Interviewer: The target is a cobalamin-binding protein from a Candidatus Bathyarchaeota archaeon: MPNQNLENLIECVVQLDLRSAKSLVEKLLDEGVDPYTIITEGLSKGMERVGIRYEKGEYFLSELLAATAVMKGAMKILEPHIKIEQKKKGTIVIGTVRGDLHDVGKNIFMGLAQAAGFNVIDLGVDVPTERFVEAVRQYRPDILGMSALITTTIDEMEIVIKALESSGLRNSVKVILGGAPVTGEFGKSIGADAAVNDAMTGLRICSRWIDESKTK

The starting minibinder is: QLRFDSLAEALEQLFRTAYAAGLVRPKSRKTWTKDEAEELARAITDEFGGFDVSMVRTEDGRWRLYVRPKR

Here is the predicted structure of the unmutated complex.
Amino acid sequence: MPNQNLENLIECVVQLDLRSAKSLVEKLLDEGVDPYTIITEGLSKGMERVGIRYEKGEYFLSELLAATAVMKGAMKILEPHIKIEQKKKGTIVIGTVRGDLHDVGKNIFMGLAQAAGFNVIDLGVDVPTERFVEAVRQYRPDILGMSALITTTIDEMEIVIKALESSGLRNSVKVILGGAPVTGEFGKSIGADAAVNDAMTGLRICSRWIDESKTK
Amino acid sequence: QLRFDSLAEALEQLFRTAYAAGLVRPKSRKTWTKDEAEELARAITDEFGGFDVSMVRTEDGRWRLYVRPKR
């Protein structure tokens, strides 16, 4: 059965209600809910919805700062109950493509991936094609993530993928795309391995790719 | 070990840059009760040491946060 307190926690994060979020985390722990589930099915989903509201102009940057404070407050309660994974799951290189300065969704995904045990290398925003290629060559990541929020900048994603092909690097890395204008159909058309519109779905895919690479 | 440190750093840098350019509204869109706003303002200043957070009362008795970079 769906856990009602997980649903309530999502709403507390969306409403930027620090006190209630902390109380619900404590209640979920007392109910025996796994801390990883609380993070992924509660806090992260809530944060993703906050990010969407910011991208739509419903929330301002002050709401994003507040949401991050809510998340960190909730995490302080969870930290004593988390067994930190000792070996890293894999390496992700991520950036926002050239001409695009939006990084909220990227940074939410990055924070979630770090929490899940990934080594994350952030190239930042407005990243030139050459920087993505050099990063893949230098760091040999398992996954390359690209973000865009502006419809005119998503074309840069194809340019990067073609540059990886031209450099002989395309098959060494899984490519995941993110951002509101990015569809699954677009991602497939340019040769990406996945395209997602929410950070939790993105994390789940990345974890699956790593798990698949280990099972031979 | 705090898993959201890189997110906090990125948001702080974005806010400072956008604020300096006049592209940010420092007053929040959302409102809270007084006690909620006080607790959240404290949490923001604890996690983002480079900001001042003050509270602005609305006509309906609720409160907005006013977030500005420290100088």

How does it sit?

Designer: Its first helix lays F4, L11 and F15 along a hydrophobic target surface that includes L61, L64, L65, M71 and M75. A loop meets target F60 and E63, and the second helix reaches target A66, R19 and K22. All structures and binding effects here are model predictions, so experiments might disagree.

Interviewer: The first candidate changes the binder's F to V at position 4, K to Y at 27 and A to E at 43. What happens?

Designer: Predicted binding is much weaker. F4 lies against target M71, K72 and M75 in the starting design, but the candidate has no reliable placement, so contacts cannot identify the cause.

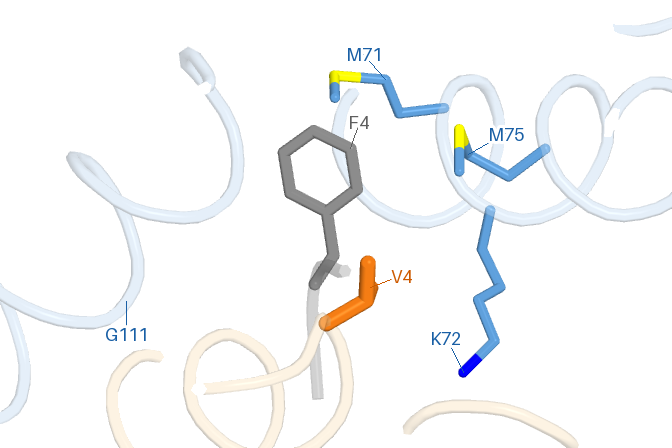
F to V at position 4 near target M71, K72 and M75, with the old side chain gray, the new orange and target residues blue. Throughout, dashed lines are the polar contacts of just the one model drawn; a bond that most other predictions lack is treated as absent in the text.

Interviewer: What about A to I at position 18 and R to Q at 29?

Designer: That is predicted to bind worse. I18 gains contact with target L61, but Q29 loses arginine's hydrogen bond to the target's G57 backbone. Either mutation could be responsible.

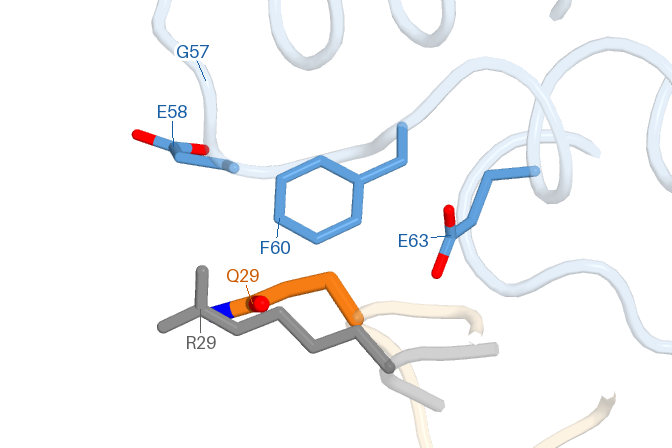
R to Q at position 29, with target G57, F60 and E63.

Interviewer: And L to S at position 2, R to N at 3 and E to V at 47?

Designer: They are predicted to be tolerated, without gain. N3 hydrogen-bonds to the backbone of target Q114 instead of A115. V47 gives up salt bridges to target K72 and K76 but touches A69, perhaps compensating.

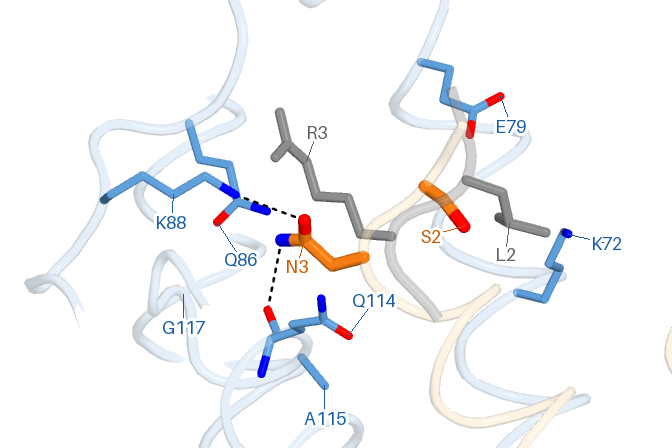
R to N at position 3 and L to S at 2, with target K72, Q114 and A115.

Interviewer: Next come L to F at position 11, L to A at 14 and R to E at 25.

Designer: This candidate comes out ahead in the prediction and becomes the parent sequence. F11 keeps target L64 and trades T68 for M47, so its ring may fill that hydrophobic patch better. A14 largely leaves target L61, while E25 still touches F60.

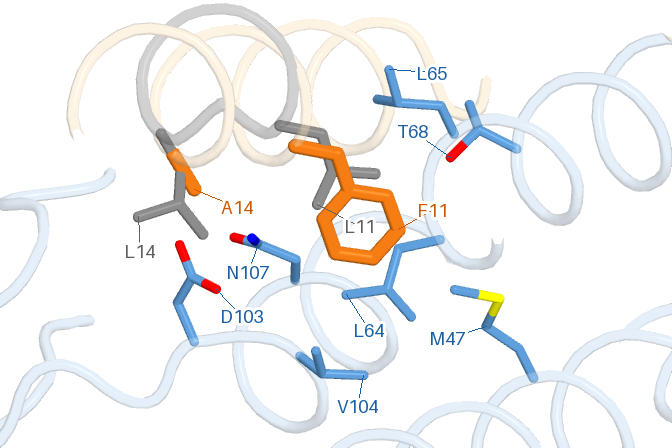
L to F at position 11 and L to A at 14, with target M47, L64 and V104.

Interviewer: How about E to I at position 12 and E to W at 25?

Designer: They are predicted to be very damaging. In the parent sequence, E12 only grazes target L65 and E25 rests against F60. No dependable pose remains to explain the loss.

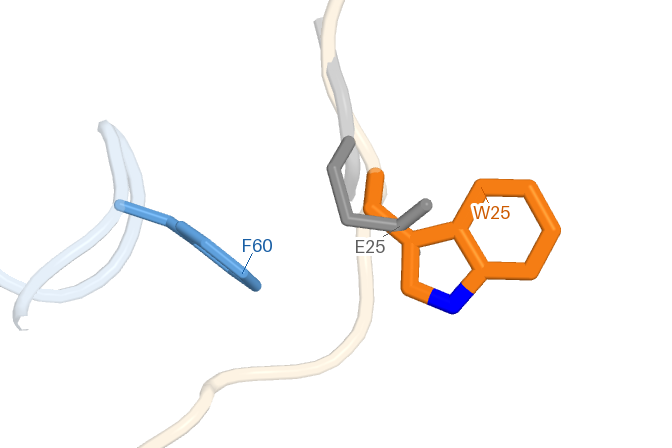
E to W at position 25, with target F60.

Interviewer: And E to F at position 25, S to H at 28 and E to W at 39?

Designer: Predicted binding is far weaker. F25 has no consistent target contact, W39 loses the salt bridge to target R19, and binder K30 loses its hold on target E63. Aromatics may suit position 25 poorly, though neither is tested alone.

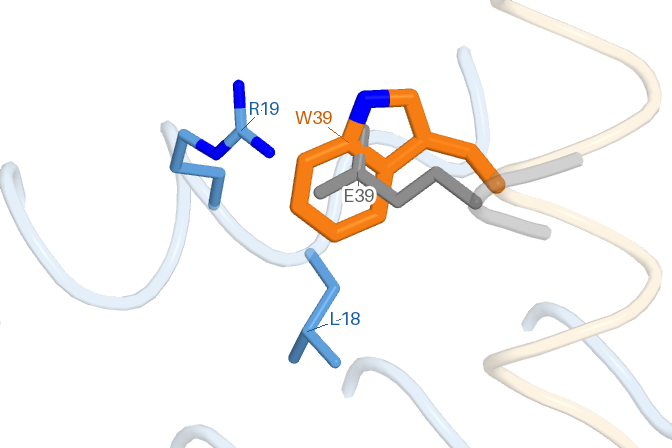
E to W at position 39 near target L18 and R19, with the old binder overlaid on the new pose.

Interviewer: What of F to M at position 4, R to Y at 29 and E to I at 39?

Designer: Predicted binding is about unchanged. M4 still covers target M71 and M75. Y29 exchanges the target G57 hydrogen bond for contact with Y59, and I39 keeps target L18 without the R19 salt bridge. Neither polar link looks essential.

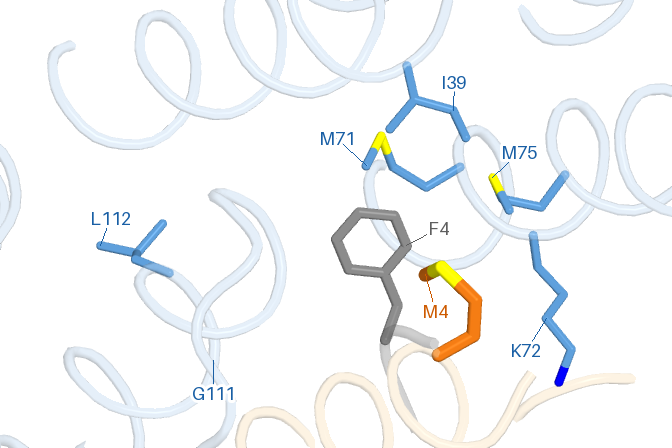
F to M at position 4, with target I39, M71 and M75.

Interviewer: Then R to N at position 3 and S to T at 28?

Designer: The pair is predicted to bind better and is carried forward. N3 makes little contact, but T28 settles against target S62 and E63, which serine only brushed. The binder's backbone at 25 and 26 also hydrogen-bonds to target S62, so threonine's extra methyl may help seat the loop.

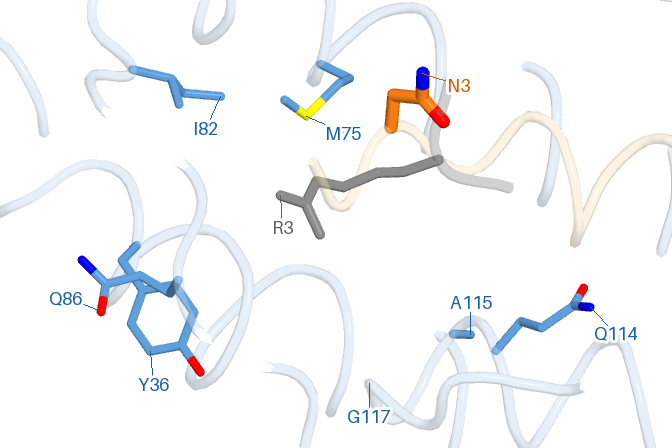
R to N at position 3, with target M75, Q114 and A115.

Interviewer: Take F to M at position 4, F to L at 15 and E to Q at 47.

Designer: It comes out far behind in the prediction. The binder shifts: M4 leaves target M71 and M75 for Q114, L15 loses target S62, and both D5 and position 47 lose salt bridges to target K72. Since M4 and an uncharged 47 were tolerated earlier, L15 is a suspect.

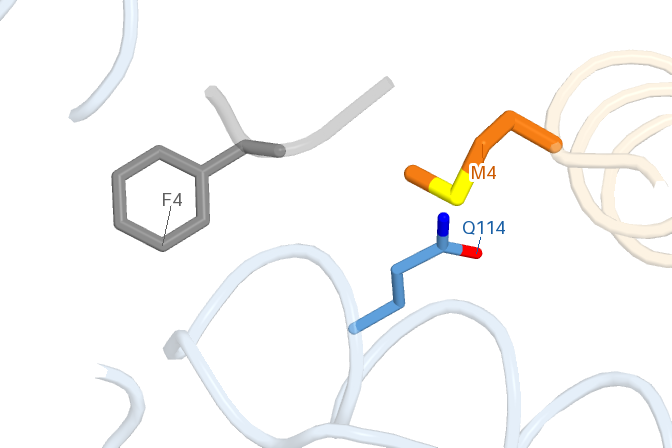
F to M at position 4 near target Q114, with the old binder overlaid on the new pose.

Interviewer: What about Q to N at position 1, A to I at 8 and F to W at 15?

Designer: This is predicted to bind more weakly. N1 reaches target Q86 and I8 adds little. W15 keeps target L61 and L65 and hydrogen-bonds to S62, but binder P26 loses its own bond there. The larger ring may disturb the loop.

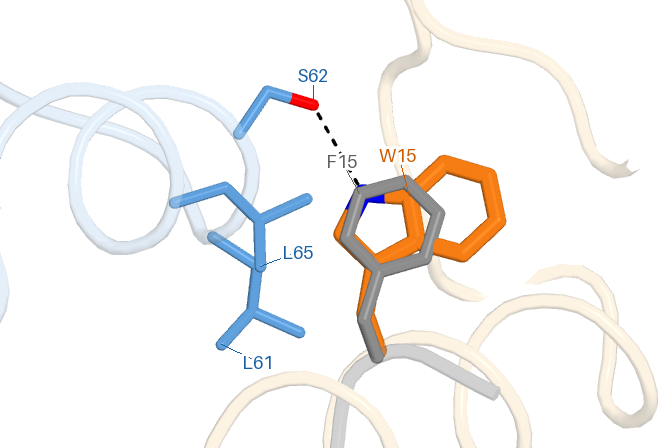
F to W at position 15, with target L61, S62 and L65.

Interviewer: And F to V at position 4 with F to M at 48?

Designer: They are predicted to be advantageous, giving a new parent sequence. V4 keeps target M71, K72 and M75, and binder L2 now joins that patch, perhaps because valine leaves room. Flexible M48 keeps target L65 and T68 and adds A69 and K72.

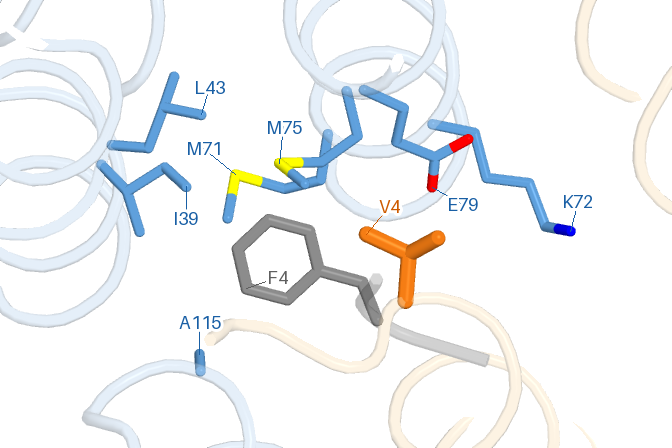
F to V at position 4, with target M71, K72 and M75.

Interviewer: Next are S to R at position 6, L to M at 7 and A to E at 43.

Designer: This candidate is predicted to bind more tightly, and all three are kept. R6 adds a hydrogen bond to the target's V120 backbone. M7 extends beyond target T68 and A115 to M47, M71 and G111, while E43 forms a salt bridge with target K76. Each longer side chain plausibly contributes.

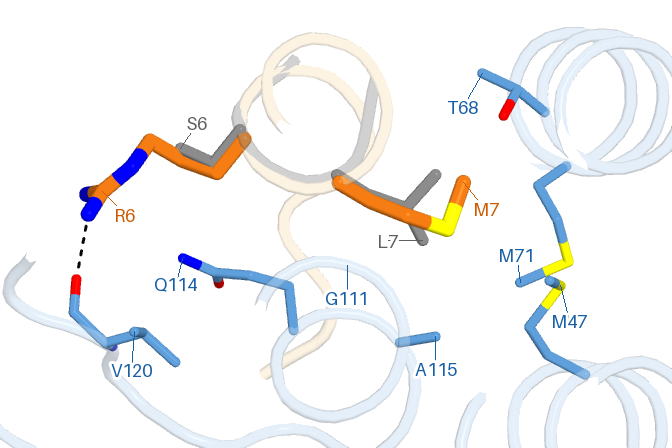
L to M at position 7 and S to R at 6, with target M47, M71, Q114 and V120.

Interviewer: How do R to V at position 29, F to L at 51 and V to I at 67 fare?

Designer: The prediction is roughly level. V29 loses target E58 but keeps the backbone hydrogen bond to E63, which needs no particular side chain. L51 still touches target L65, and I67 moves closer to S62 and L65.

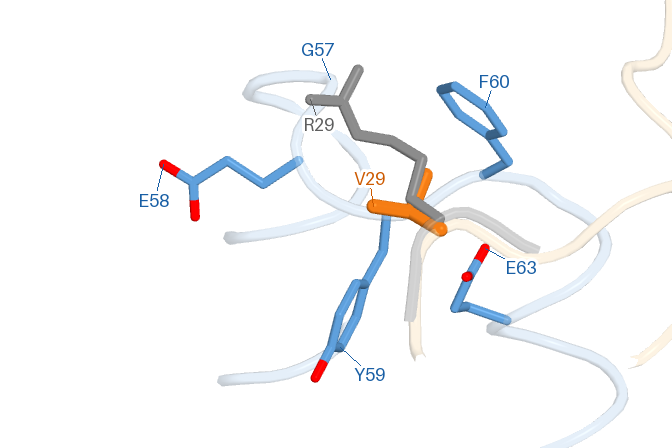
R to V at position 29, with target E58, F60 and E63.

Interviewer: And E to V at position 25, E to Y at 36 and I to V at 44?

Designer: Predicted binding is weaker, although V25 keeps target F60 and V44 adds A69. Y36 removes a like-charge pairing with target D17 and hydrogen-bonds to the L16 and L18 backbone. However, binder W32 loses its bond to target L16, possibly a poor exchange.

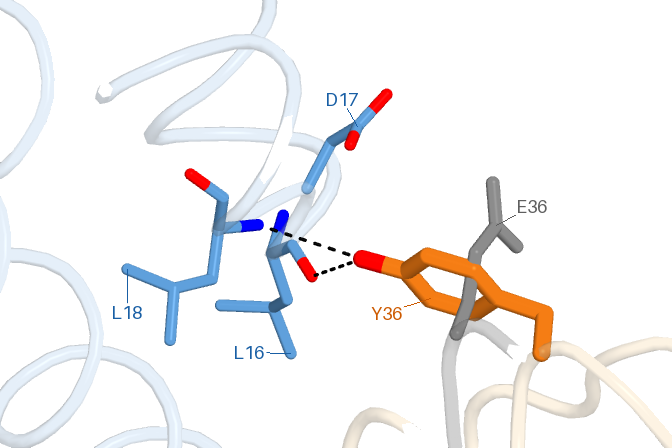
E to Y at position 36, with target L16, D17 and L18.

Interviewer: What about A to I at position 18, K to N at 30 and F to I at 51?

Designer: That comes out behind in the prediction. I18 adds target L61 and I51 keeps L65, but the shorter N30 loses target E63 despite bonding to Y59. Both candidates with I18 fall behind, so it is also suspect.

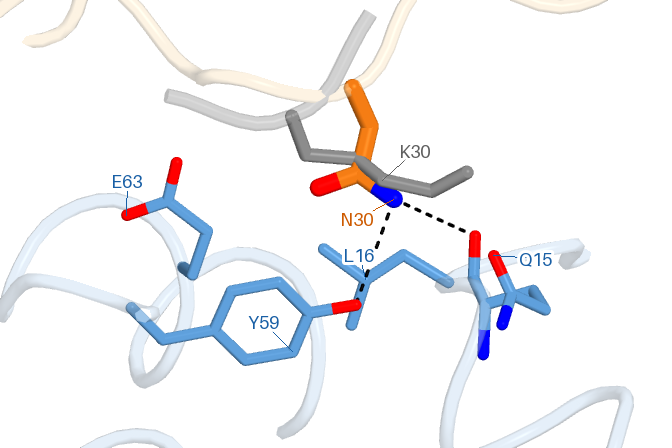
K to N at position 30, with target Q15, Y59 and E63.

Interviewer: Then K to Y at position 27 and W to F at 32?

Designer: They are predicted to bind far worse. Y27 gains target S62 and A66, but F32 makes no lasting contact. Tryptophan covers target L16 and A66 and hydrogen-bonds to the L16 backbone, a bond phenylalanine's ring cannot donate.

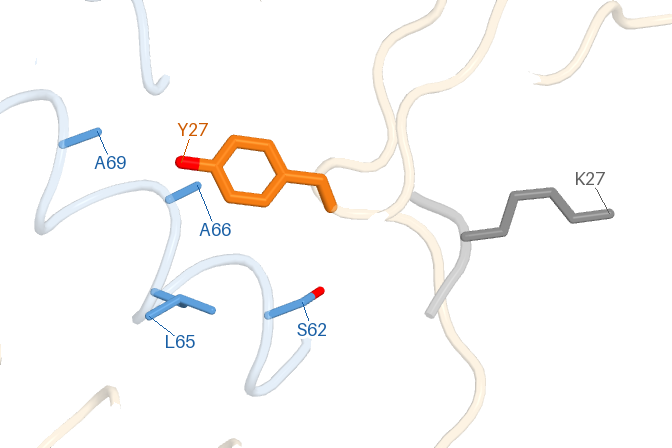
K to Y at position 27 near target S62 and A66, with the old binder overlaid on the new pose.

Interviewer: And K to Y at position 27 with V to I at 67?

Designer: Predicted binding hardly changes. Y27, like lysine, only skims target F60 and S62, while I67 meets S62 and L65. That points to losing W32 as the previous candidate's likelier problem.

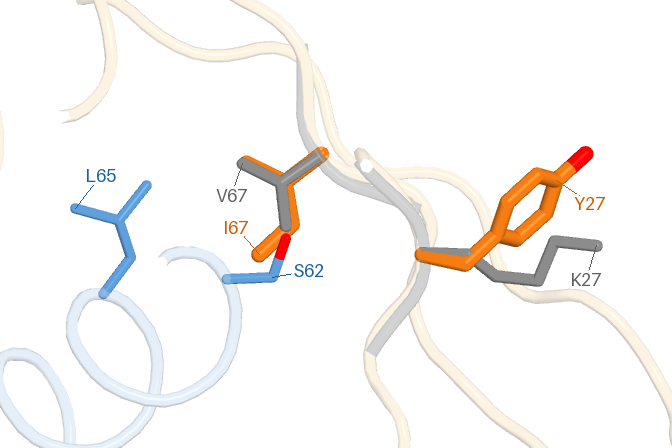
V to I at position 67 and K to Y at 27, with target S62 and L65.

Interviewer: What about R to V at position 29 with V to I at 67?

Designer: These are predicted to be tolerated, with no advantage. V29 again drops target E58 and keeps F60 and E63, while I67 touches S62 and L65. The similar result with L51 included suggests that position accepts leucine.

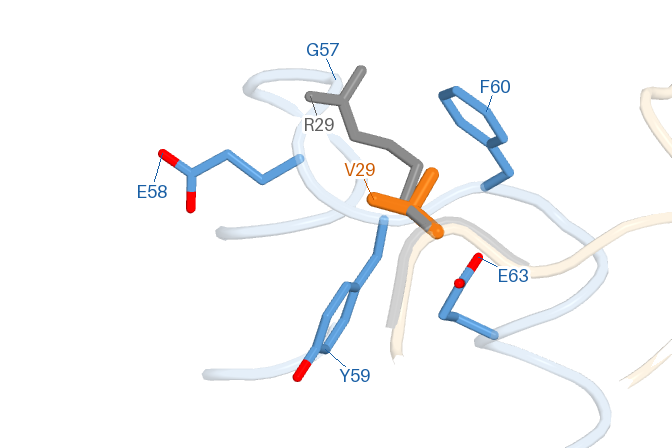
R to V at position 29, with target E58, F60 and E63.

Interviewer: Which design is best overall?

Designer: The parent sequence carrying N3, V4, R6, M7, F11, A14, E25, T28, E43 and M48. It is predicted to bind far better than the start, with a confident interface: QLNVDRMAEAFEQAFRTAYAAGLVEPKTRKTWTKDEAEELAREITDEMGGFDVSMVRTEDGRWRLYVRPKR

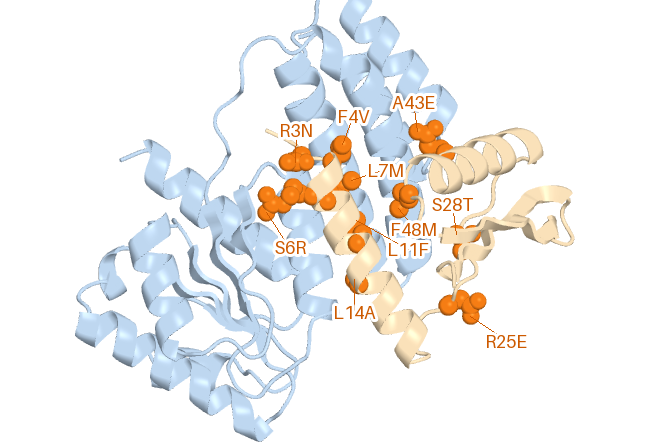
The final complex, with the target pale blue, the binder pale orange and side chains that differ from the start as orange spheres.

Interviewer: So what does this target want from a binder?

Designer: The predictions favor hydrophobic side chains along its helices: binder L2 and V4 at target M71 and M75, M7 and F11 at M47, and F15 and M48 at L65. In the binder's loop, they favor T28 and K30 against target E63, and W32 bonded to target L16. At the edges, R6 reaches target V120, while acidic D5 and E43 pair with target K72 and K76. Position 29 is permissive. The predictions argue against replacing W32 or F15, aromatics at 25 and isoleucine at 18, though each preference is inferred from mutations made in groups.